# A nanobody against a DUF4907 protein from Rhabdobacter roseus

Target, a DUF4907 domain-containing protein (possibly a single domain of it): MVFSRKSTFTLEVQPTASGWGYLIRQEGRVVIDQPTIPVVPGQRSFATRQQAQRVGELVLTKMRAGRFPPTLSLPELDSLGAL

Starting nanobody (VHH): QVQLVESGGGLVQAGGSLRLSCAVSGRIFSDSQFGWFRQAPGKEREFVATIRWSTGTALYADSVKGRFTISRDTAKNMVFLQMNSLKIEDTALYYCAVSTRHSRGFNYWENNYDYWGQGTQVTVSS

This is the structural model for those sequences.
């Protein structure tokens, strides 16, 4: 049996009170609402829209590959210039 | 303040079932999410499942989807994890946790969770 790995995921980058975050929908429903940099302690948003976009794209790639949770590491965030 | 107490852990054979309970005391906000996390020896704590308190809508880690079911009883202030088809790799200390922050999505990493239980041990033998 093949489970639905063909679910439609979309990425939206959006402003927050202190910067930028991202939202991921599956079949139109919000599954990830990330207003802050993941893995990093505290509640700091991404400083730029481009940082949020790059990290959100990596998360989306992991979800489309069937990975849940789409876990990130500090080295991944650093390599994307998002810290 | 919220306090969480897990119970129901134990020793079980592979292929068996176990039901974990989490008794919740203190103030519960309707937009809270309750999660189960687990930590095997020598490994980092990992996400298992989360449930929205208000709607009962749940999300699962890939490794447990189809085998585990998270549920809650809002009348008794309880959260449960029904664990079926247990595997040796499910052996871990299982934690109940609550995230009191509003989120439109699911909270799947531990930094989103504000209060934690002490854990209950699940050991799966061959």
């Amino acid at each position: 049996m093949v489970f639905s790995r063909k679910s439609t995921f979309t990425l939206e980058v959006q402003p927050t009170a202190s910067g930028w975050g991202y939202l991921i929908r599956q079949e139109g429903r919000v599954v990830i609402d990330q207003p802050t940099i993941p893995v990093v302690p505290g509640q700091r948003s991404f400083a730029t829209r481009q940082q949020a976009q790059r990290v959100g794209e990596l998360v989306l790639t992991k979800m489309r590959a069937g990975r849940f949770p789409p876990t990130l590491s500090l080295p991944e965030l650093d390599s994307l210039g998002a810290l | 303040q919220v306090q969480l107490v897990e119970s129901g852990g134990g020793l079980v054979q592979a292929g068996g079932s176990l039901r974990l309970s989490c008794a919740v005391s203190g103030r519960i906000f309707s937009d809270s999410q309750f999660g189960w996390f687990r930590q095997a020896p020598g490994k980092e704590r990992e996400f298992v499942a989360t449930i929205r308190w208000s709607t009962g809508t749940a999300l699962y880690a890939d490794s447990v989807k189809g085998r585990f079911t998270i549920s809650r009883d809002t009348a008794k202030n309880m959260v449960f994890l029904q664990m079926n088809s247990l595997k040796i790799e499910d052996t871990a200390l299982y934690y109940c946790a609550v995230s009191t922050r509003h989120s439109r999505g699911f909270n799947y990493w531990e930094n989103n969770y504000d209060y934690w239980g002490q854990g209950t041990q699940v050991t799966v033998s061959s």

Residues were numbered sequentially along each chain, without an antibody numbering scheme. No affinity was measured, and every structure and binding outcome described here is a prediction.

The site combined a strand of the target, V31 to Q34, with loop segments at P38 and V39 and from R67 to P70. The nanobody's CDR3 met the strand through R104 and F106, and reached the loops through Y108, W109 and N111. Its framework residues F47 and D62, with L59 of CDR2, gathered around the target's F68. Each step altered the current lead, meaning the best design up to that point, and was compared with it. All substitutions were in the nanobody.

Step 1. N112D replaced a CDR3 asparagine that had no steady contact with the target. The variant ranked higher and became the current lead. D112 made no lasting contact either, but the nanobody's R101 gained a hydrogen bond to the backbone of target D33. The new negative charge may have acted indirectly, by adjusting how the loop sat.

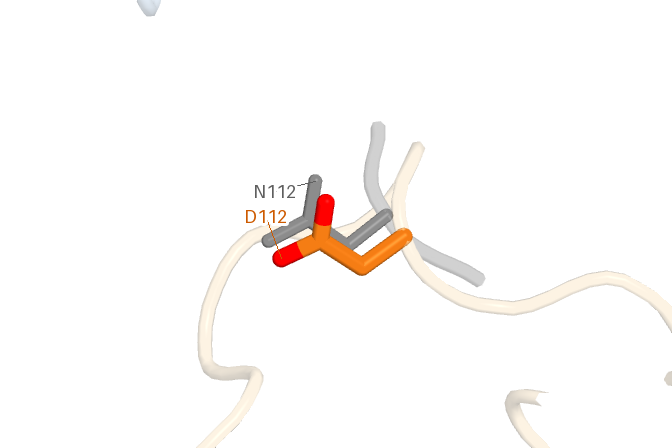
N112D, with the old side chain in gray and the new one in orange; target residues, blue in these close-ups, are too distant to appear here. Each close-up shows one of several predicted models, with close polar atoms joined by dashes; some don't hold up in repeat predictions, and the text doesn't count them.

Step 2. Y108K put a lysine in place of the CDR3 tyrosine that lay against the target's I32, P69 and P70. Computed binding went down sharply, and the substitution was dropped. The model found no reliable placement for the variant. Isoleucine and proline offer a nonpolar surface well suited to an aromatic ring, and a flexible, charged side chain was probably a poor replacement there.

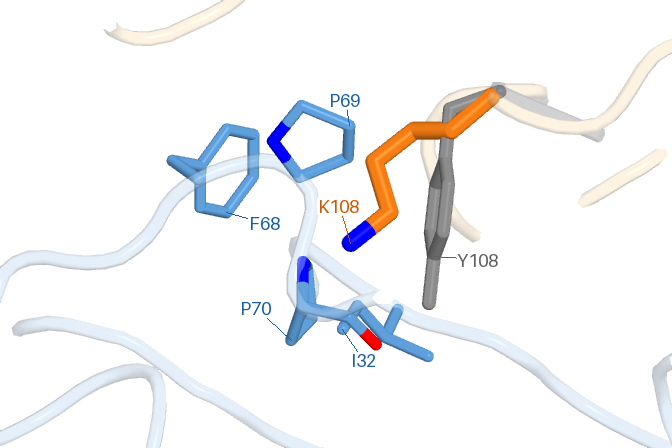
Y108K, superimposed on the current lead's pose, with target I32, F68, P69 and P70.

Step 3. G105K and F106Y changed adjacent CDR3 residues. G105 had only grazed the target from V30 to D33, while F106 rested on target V31 and shared a backbone hydrogen bond with it. The pair was much less likely to bind, by the model, and was discarded. How the variant would dock was left uncertain. Lysine may have crowded the strand, or the added hydroxyl may have disturbed the fit at V31, but the effects could not be separated.

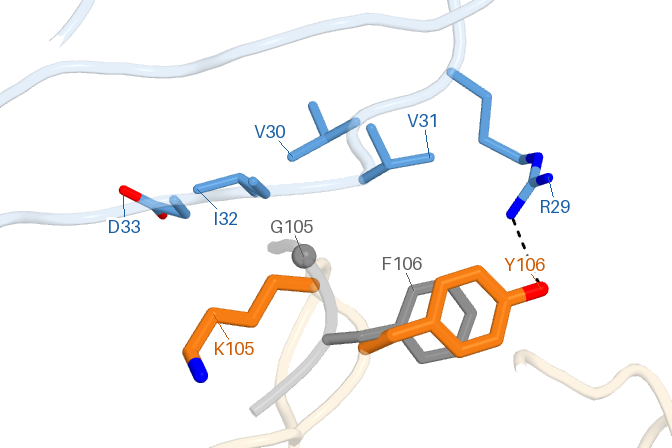
G105K and F106Y beside target R29, V30, V31, I32 and D33.

Step 4. R104A was combined with G105E, again at the glycine that skimmed the strand. R104, also in CDR3, had hydrogen-bonded to target Q14, leaned on V30, and held D33 through packing, a backbone hydrogen bond and a salt bridge. This design ranked far lower and was set aside. It yielded no dependable complex. Removing a positive charge and adding a negative one near D33 plausibly turned attraction into repulsion, although losing the small glycine could also have mattered.

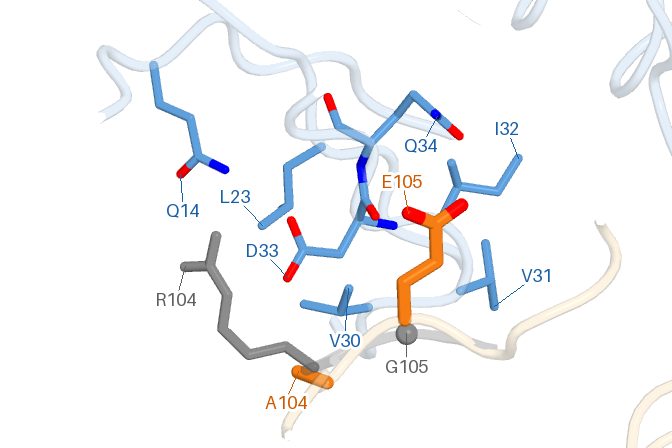
R104A and G105E, overlaid on the current lead's pose, with target Q14, L23 and V30 to Q34.

Step 5. W109Y exchanged one aromatic residue for another in CDR3. The tryptophan had hydrogen-bonded to target Q34 and packed against P38, V39, T71 and L72. The variant was predicted to bind better and took over as the current lead. Y109 kept the packing with P38, V39 and T71, gave up the bond to Q34, and formed one to the backbone of L72. Elsewhere, the nanobody's N111 gained a bond to the backbone of target V40, and R101 lost its bond to D33. Tyrosine seemed to suit this spot by combining a ring for the nonpolar surface with a hydroxyl able to reach the main chain.

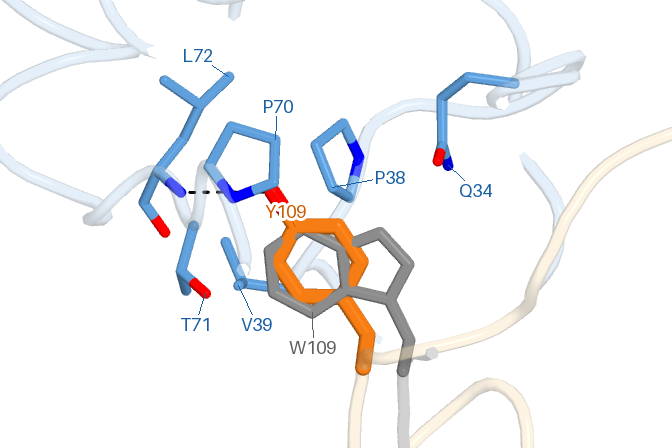
W109Y among target Q34, P38, V39, P70, T71 and L72.

Step 6. A58T altered a CDR2 residue with no stable target contact, and S103I a CDR3 serine that only brushed target D33. Together they ranked far worse, so neither was kept. T58 stayed clear of the target, whereas I103 pressed against D33 and P35, and the neighbouring R104 lost its hydrogen bond to target Q14. The branched isoleucine may have displaced the arginine, though this step alone could not assign the blame.

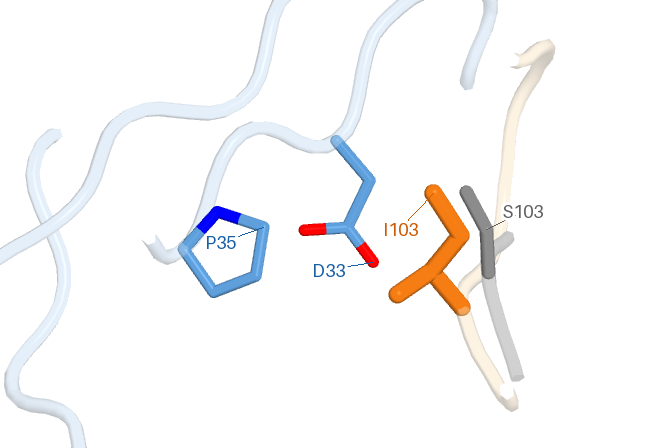
S103I next to target D33 and P35.

Step 7. F29S in CDR1 and N107L in CDR3 both replaced residues that did not consistently touch the target. Computed binding went up, and both substitutions passed into the current lead. Neither S29 nor L107 made a steady contact, so the contacts did not explain the gain, and neither substitution could be credited individually.

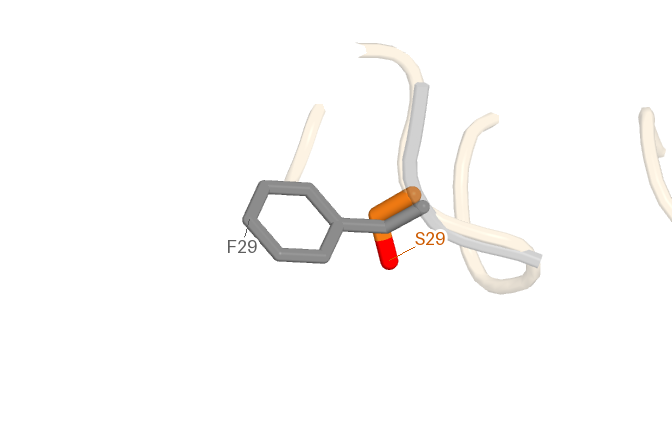
F29S, with no target residue near enough to be drawn.

Step 8. R104T shortened and neutralized the arginine that engaged target Q14, V30 and D33. The design ranked lower and was not retained. T104 still hydrogen-bonded to D33, but the salt bridge, the packing and the link to Q14 were gone. A small polar group evidently could not supply arginine's reach and charge.

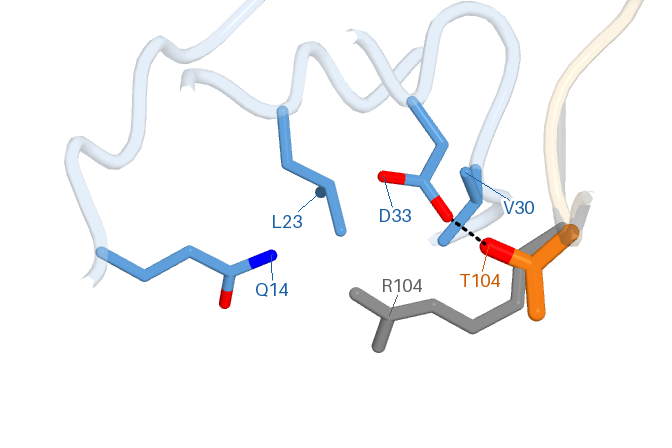
R104T with target Q14, L23, V30 and D33.

Step 9. H102K changed a CDR3 histidine without a persistent target contact, while Y108I replaced the ring lying on target I32, P69 and P70. The combination was predicted to bind worse, leaving the current lead in place. K102 found no partner, and I108 packed on F68 and P70. The nanobody's Y109 lost T71 and its bond to L72, instead touching Q34 and bonding to the backbone of P70, while N111 bonded to the backbone of target I37. These changes suggested that the loop had resettled around a smaller residue at 108, although a contribution from H102K remained possible.

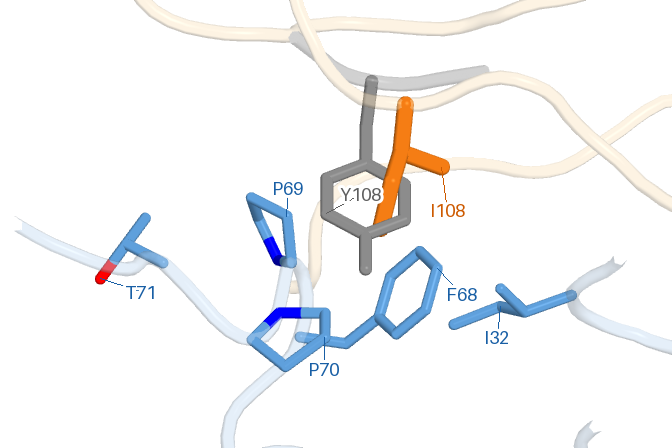
Y108I with target I32, F68, P69, P70 and T71.

Step 10. S103I and Y108I placed isoleucines both at the serine that grazed target D33 and at the tyrosine that covered I32, P69 and P70. The variant ranked worse and was dropped. I103 packed on D33, and I108 on I32, F68 and P70. The nanobody's L59 reached target V31, F106 formed a backbone bond with D33, and Y109 traded V39 for Q34. R104, however, lost its packing and salt bridge with D33. The added contacts apparently did not make up for those displaced.

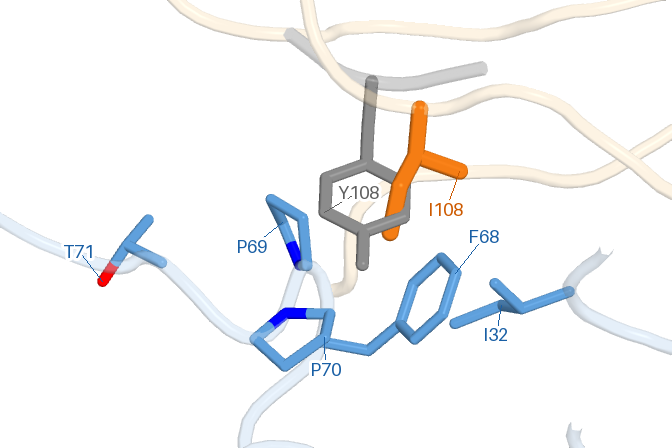
Y108I, from the variant also carrying S103I, beside target I32, F68 and P69 to T71.

Step 11. Y108I was made alone, removing the ring from target I32, P69 and P70. By the model, the result was less likely to bind, and tyrosine stayed. I108 touched I32, F68 and P70 but missed P69. The nanobody's Y109 and N111 rearranged as in step 9, including the loss of the bond to target L72. This substitution was therefore enough to lower the ranking. Nonpolar character alone seemed insufficient, perhaps because the flat ring both covered the prolines and helped position Y109.

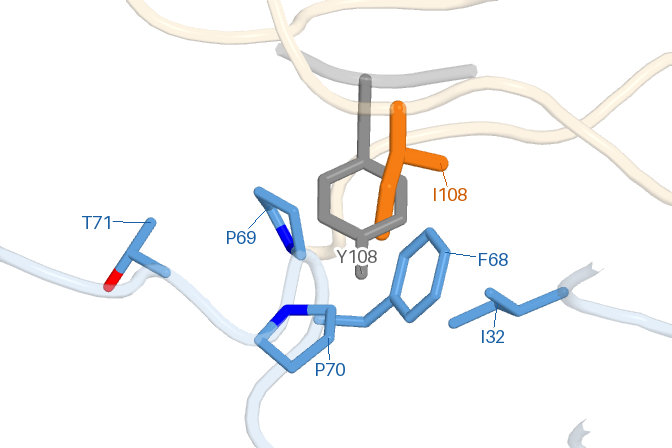
The single substitution Y108I against target I32, F68, P69, P70 and T71.

Step 12. S103I was also made alone, enlarging the serine at the edge of target D33. Computed binding fell, and the current lead was unchanged. I103 lay against D33 and P35, while R104 lost its bond to Q14 and its packing on D33. Every variant with this isoleucine had lost some R104 contact, which suggested that bulk at 103 competed with the arginine for room.

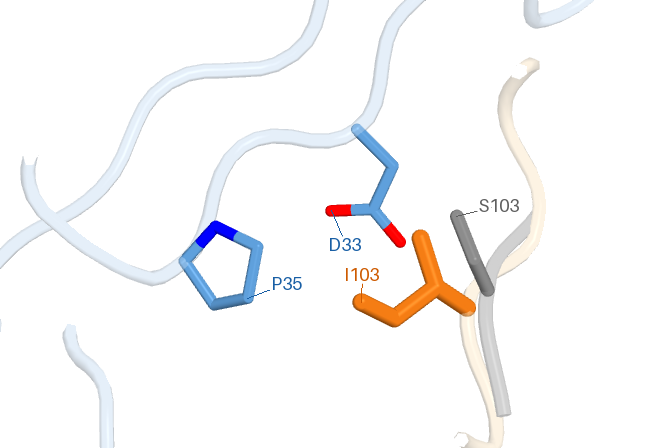
The single substitution S103I with target D33 and P35.

Step 13. D31S, at a CDR1 aspartate with no steady target contact, accompanied S103I, at the serine just touching target D33. The pair ranked lower and was not carried forward. S31 remained out of contact, I103 again met D33 and P35, and R104 again let go of Q14. The likeliest reading was that D31S failed to offset the isoleucine.

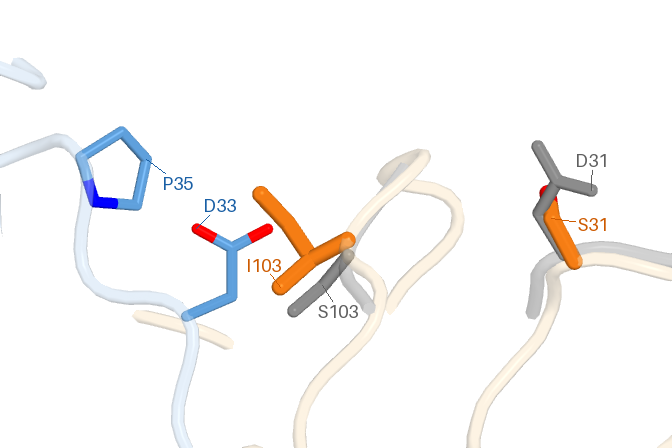
D31S and S103I, shown with target D33 and P35.

Step 14. D31S and A58T were paired, changing CDR1 and CDR2 residues that both lacked regular contact with the target. The ranking stayed about the same, and the current lead was kept. Neither new side chain engaged the target. This pointed to S103I as the more probable cause of the loss in step 6, though it did not explain why that loss had been so large.

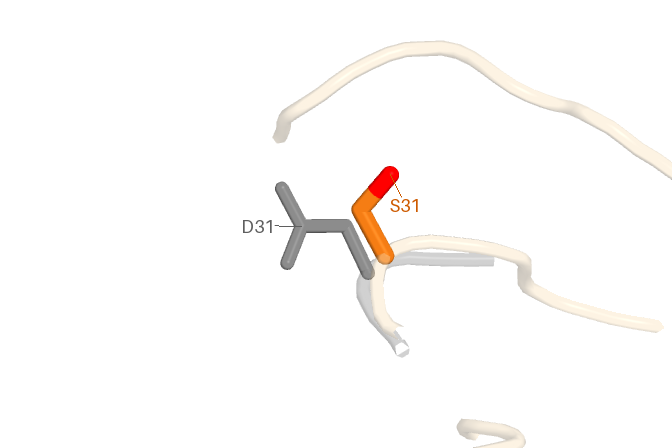
D31S, with no target residue close enough to show.

Step 15. R104Y offered an aromatic side chain in place of the arginine that spanned target Q14, V30 and D33. The variant was predicted to bind worse and was discarded. Y104 preserved the packing on V30 and the backbone bond to D33, but lacked the salt bridge and the bond to Q14. Since both a small and a large neutral residue had fallen short, charge and hydrogen bonding probably mattered more than size.

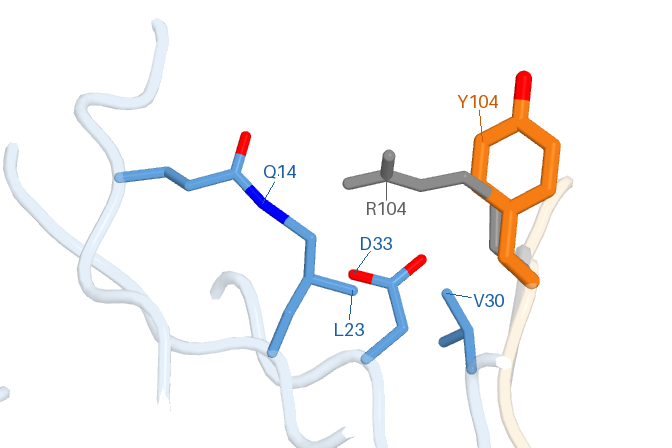
R104Y near target Q14, L23, V30 and D33.

Step 16. Y109F removed the hydroxyl from the tyrosine that rested on target P38, V39 and T71 and bonded to the backbone of L72. It ranked worse, so Y109 remained. F109 held on to P38 and V39 but lost both T71 and the hydrogen bond. With the ring otherwise unchanged, this supported the inference that the hydroxyl anchored the side chain to L72.

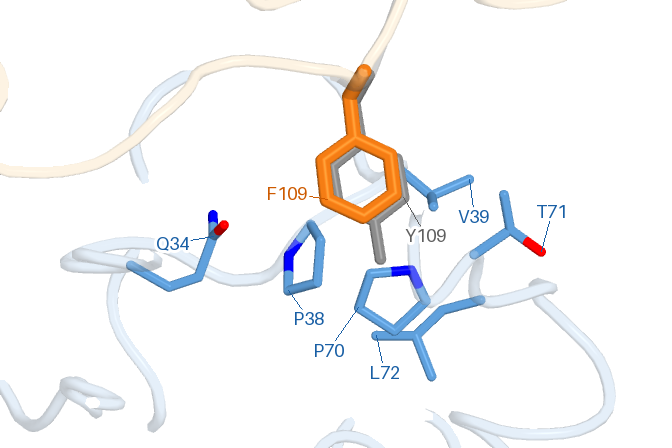
Y109F with target Q34, P38, V39 and P70 to L72.

Step 17. Y108V put a small branched residue where the tyrosine lay on target I32, P69 and P70. Computed binding dropped steeply, and the substitution was not kept. V108 touched F68 and P69, leaving I32 and P70. The nanobody's Y109 again exchanged T71 and L72 for Q34 and the P70 backbone, and R104 gained packing on target L23. Valine probably filled even less of the space than isoleucine had.

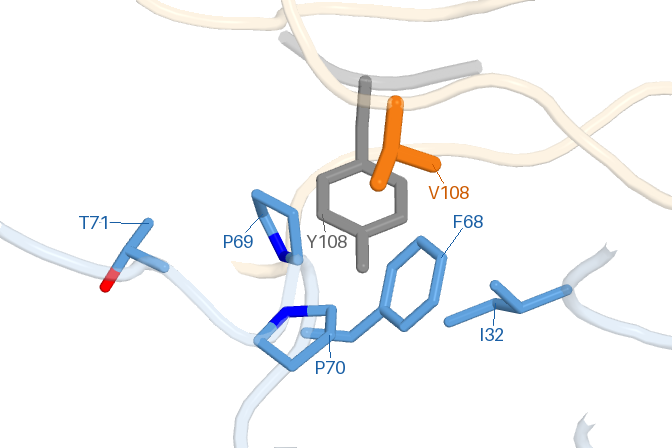
Y108V beside target I32, F68, P69, P70 and T71.

The best design overall was that of step 7, carrying F29S, N107L, W109Y and N112D. It ranked far better than the starting nanobody, and its interface was modelled with confidence.

Final sequence: QVQLVESGGGLVQAGGSLRLSCAVSGRISSDSQFGWFRQAPGKEREFVATIRWSTGTALYADSVKGRFTISRDTAKNMVFLQMNSLKIEDTALYYCAVSTRHSRGFLYYENDYDYWGQGTQVTVSS

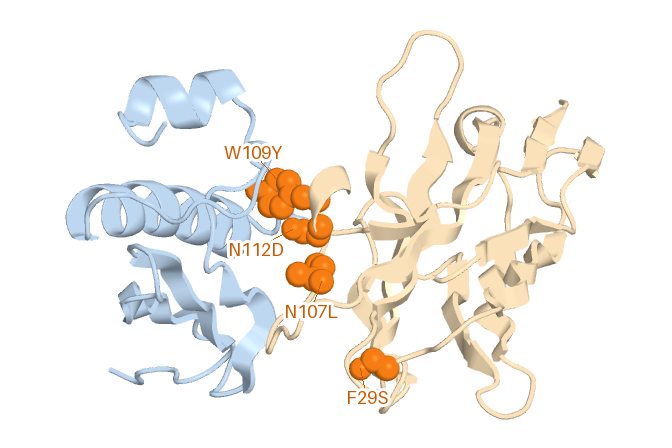
The final complex, with the target in pale blue, the nanobody in pale orange, and side chains that differ from the start as orange spheres.

For this target, the predictions favored a CDR3 with a long, positive side chain at 104, where arginine paired with target D33 and reached Q14. They favored a broad ring at 108, where tyrosine covered I32, P69 and P70. At 109 they preferred tyrosine to tryptophan or phenylalanine, with its ring on P38, V39 and T71 and its hydroxyl apparently bonded to the L72 backbone.

In support, the nanobody's F106 paired with the backbone of target V31, and R101 bonded to Q43. F47 rested on target P69, and L59 and D62 on F68, although none of these supporting positions was varied alone. D112 and the pair S29 and L107 were favored without steady contacts of their own.

The predictions argued against neutral residues at 104, lysine or smaller aliphatic residues at 108, and a bulky isoleucine at 103. Keeping G105 and F106 was the safer choice, though they were changed only in combinations. New contacts generally did not pay when they came at the expense of those made by R104, Y108 and Y109.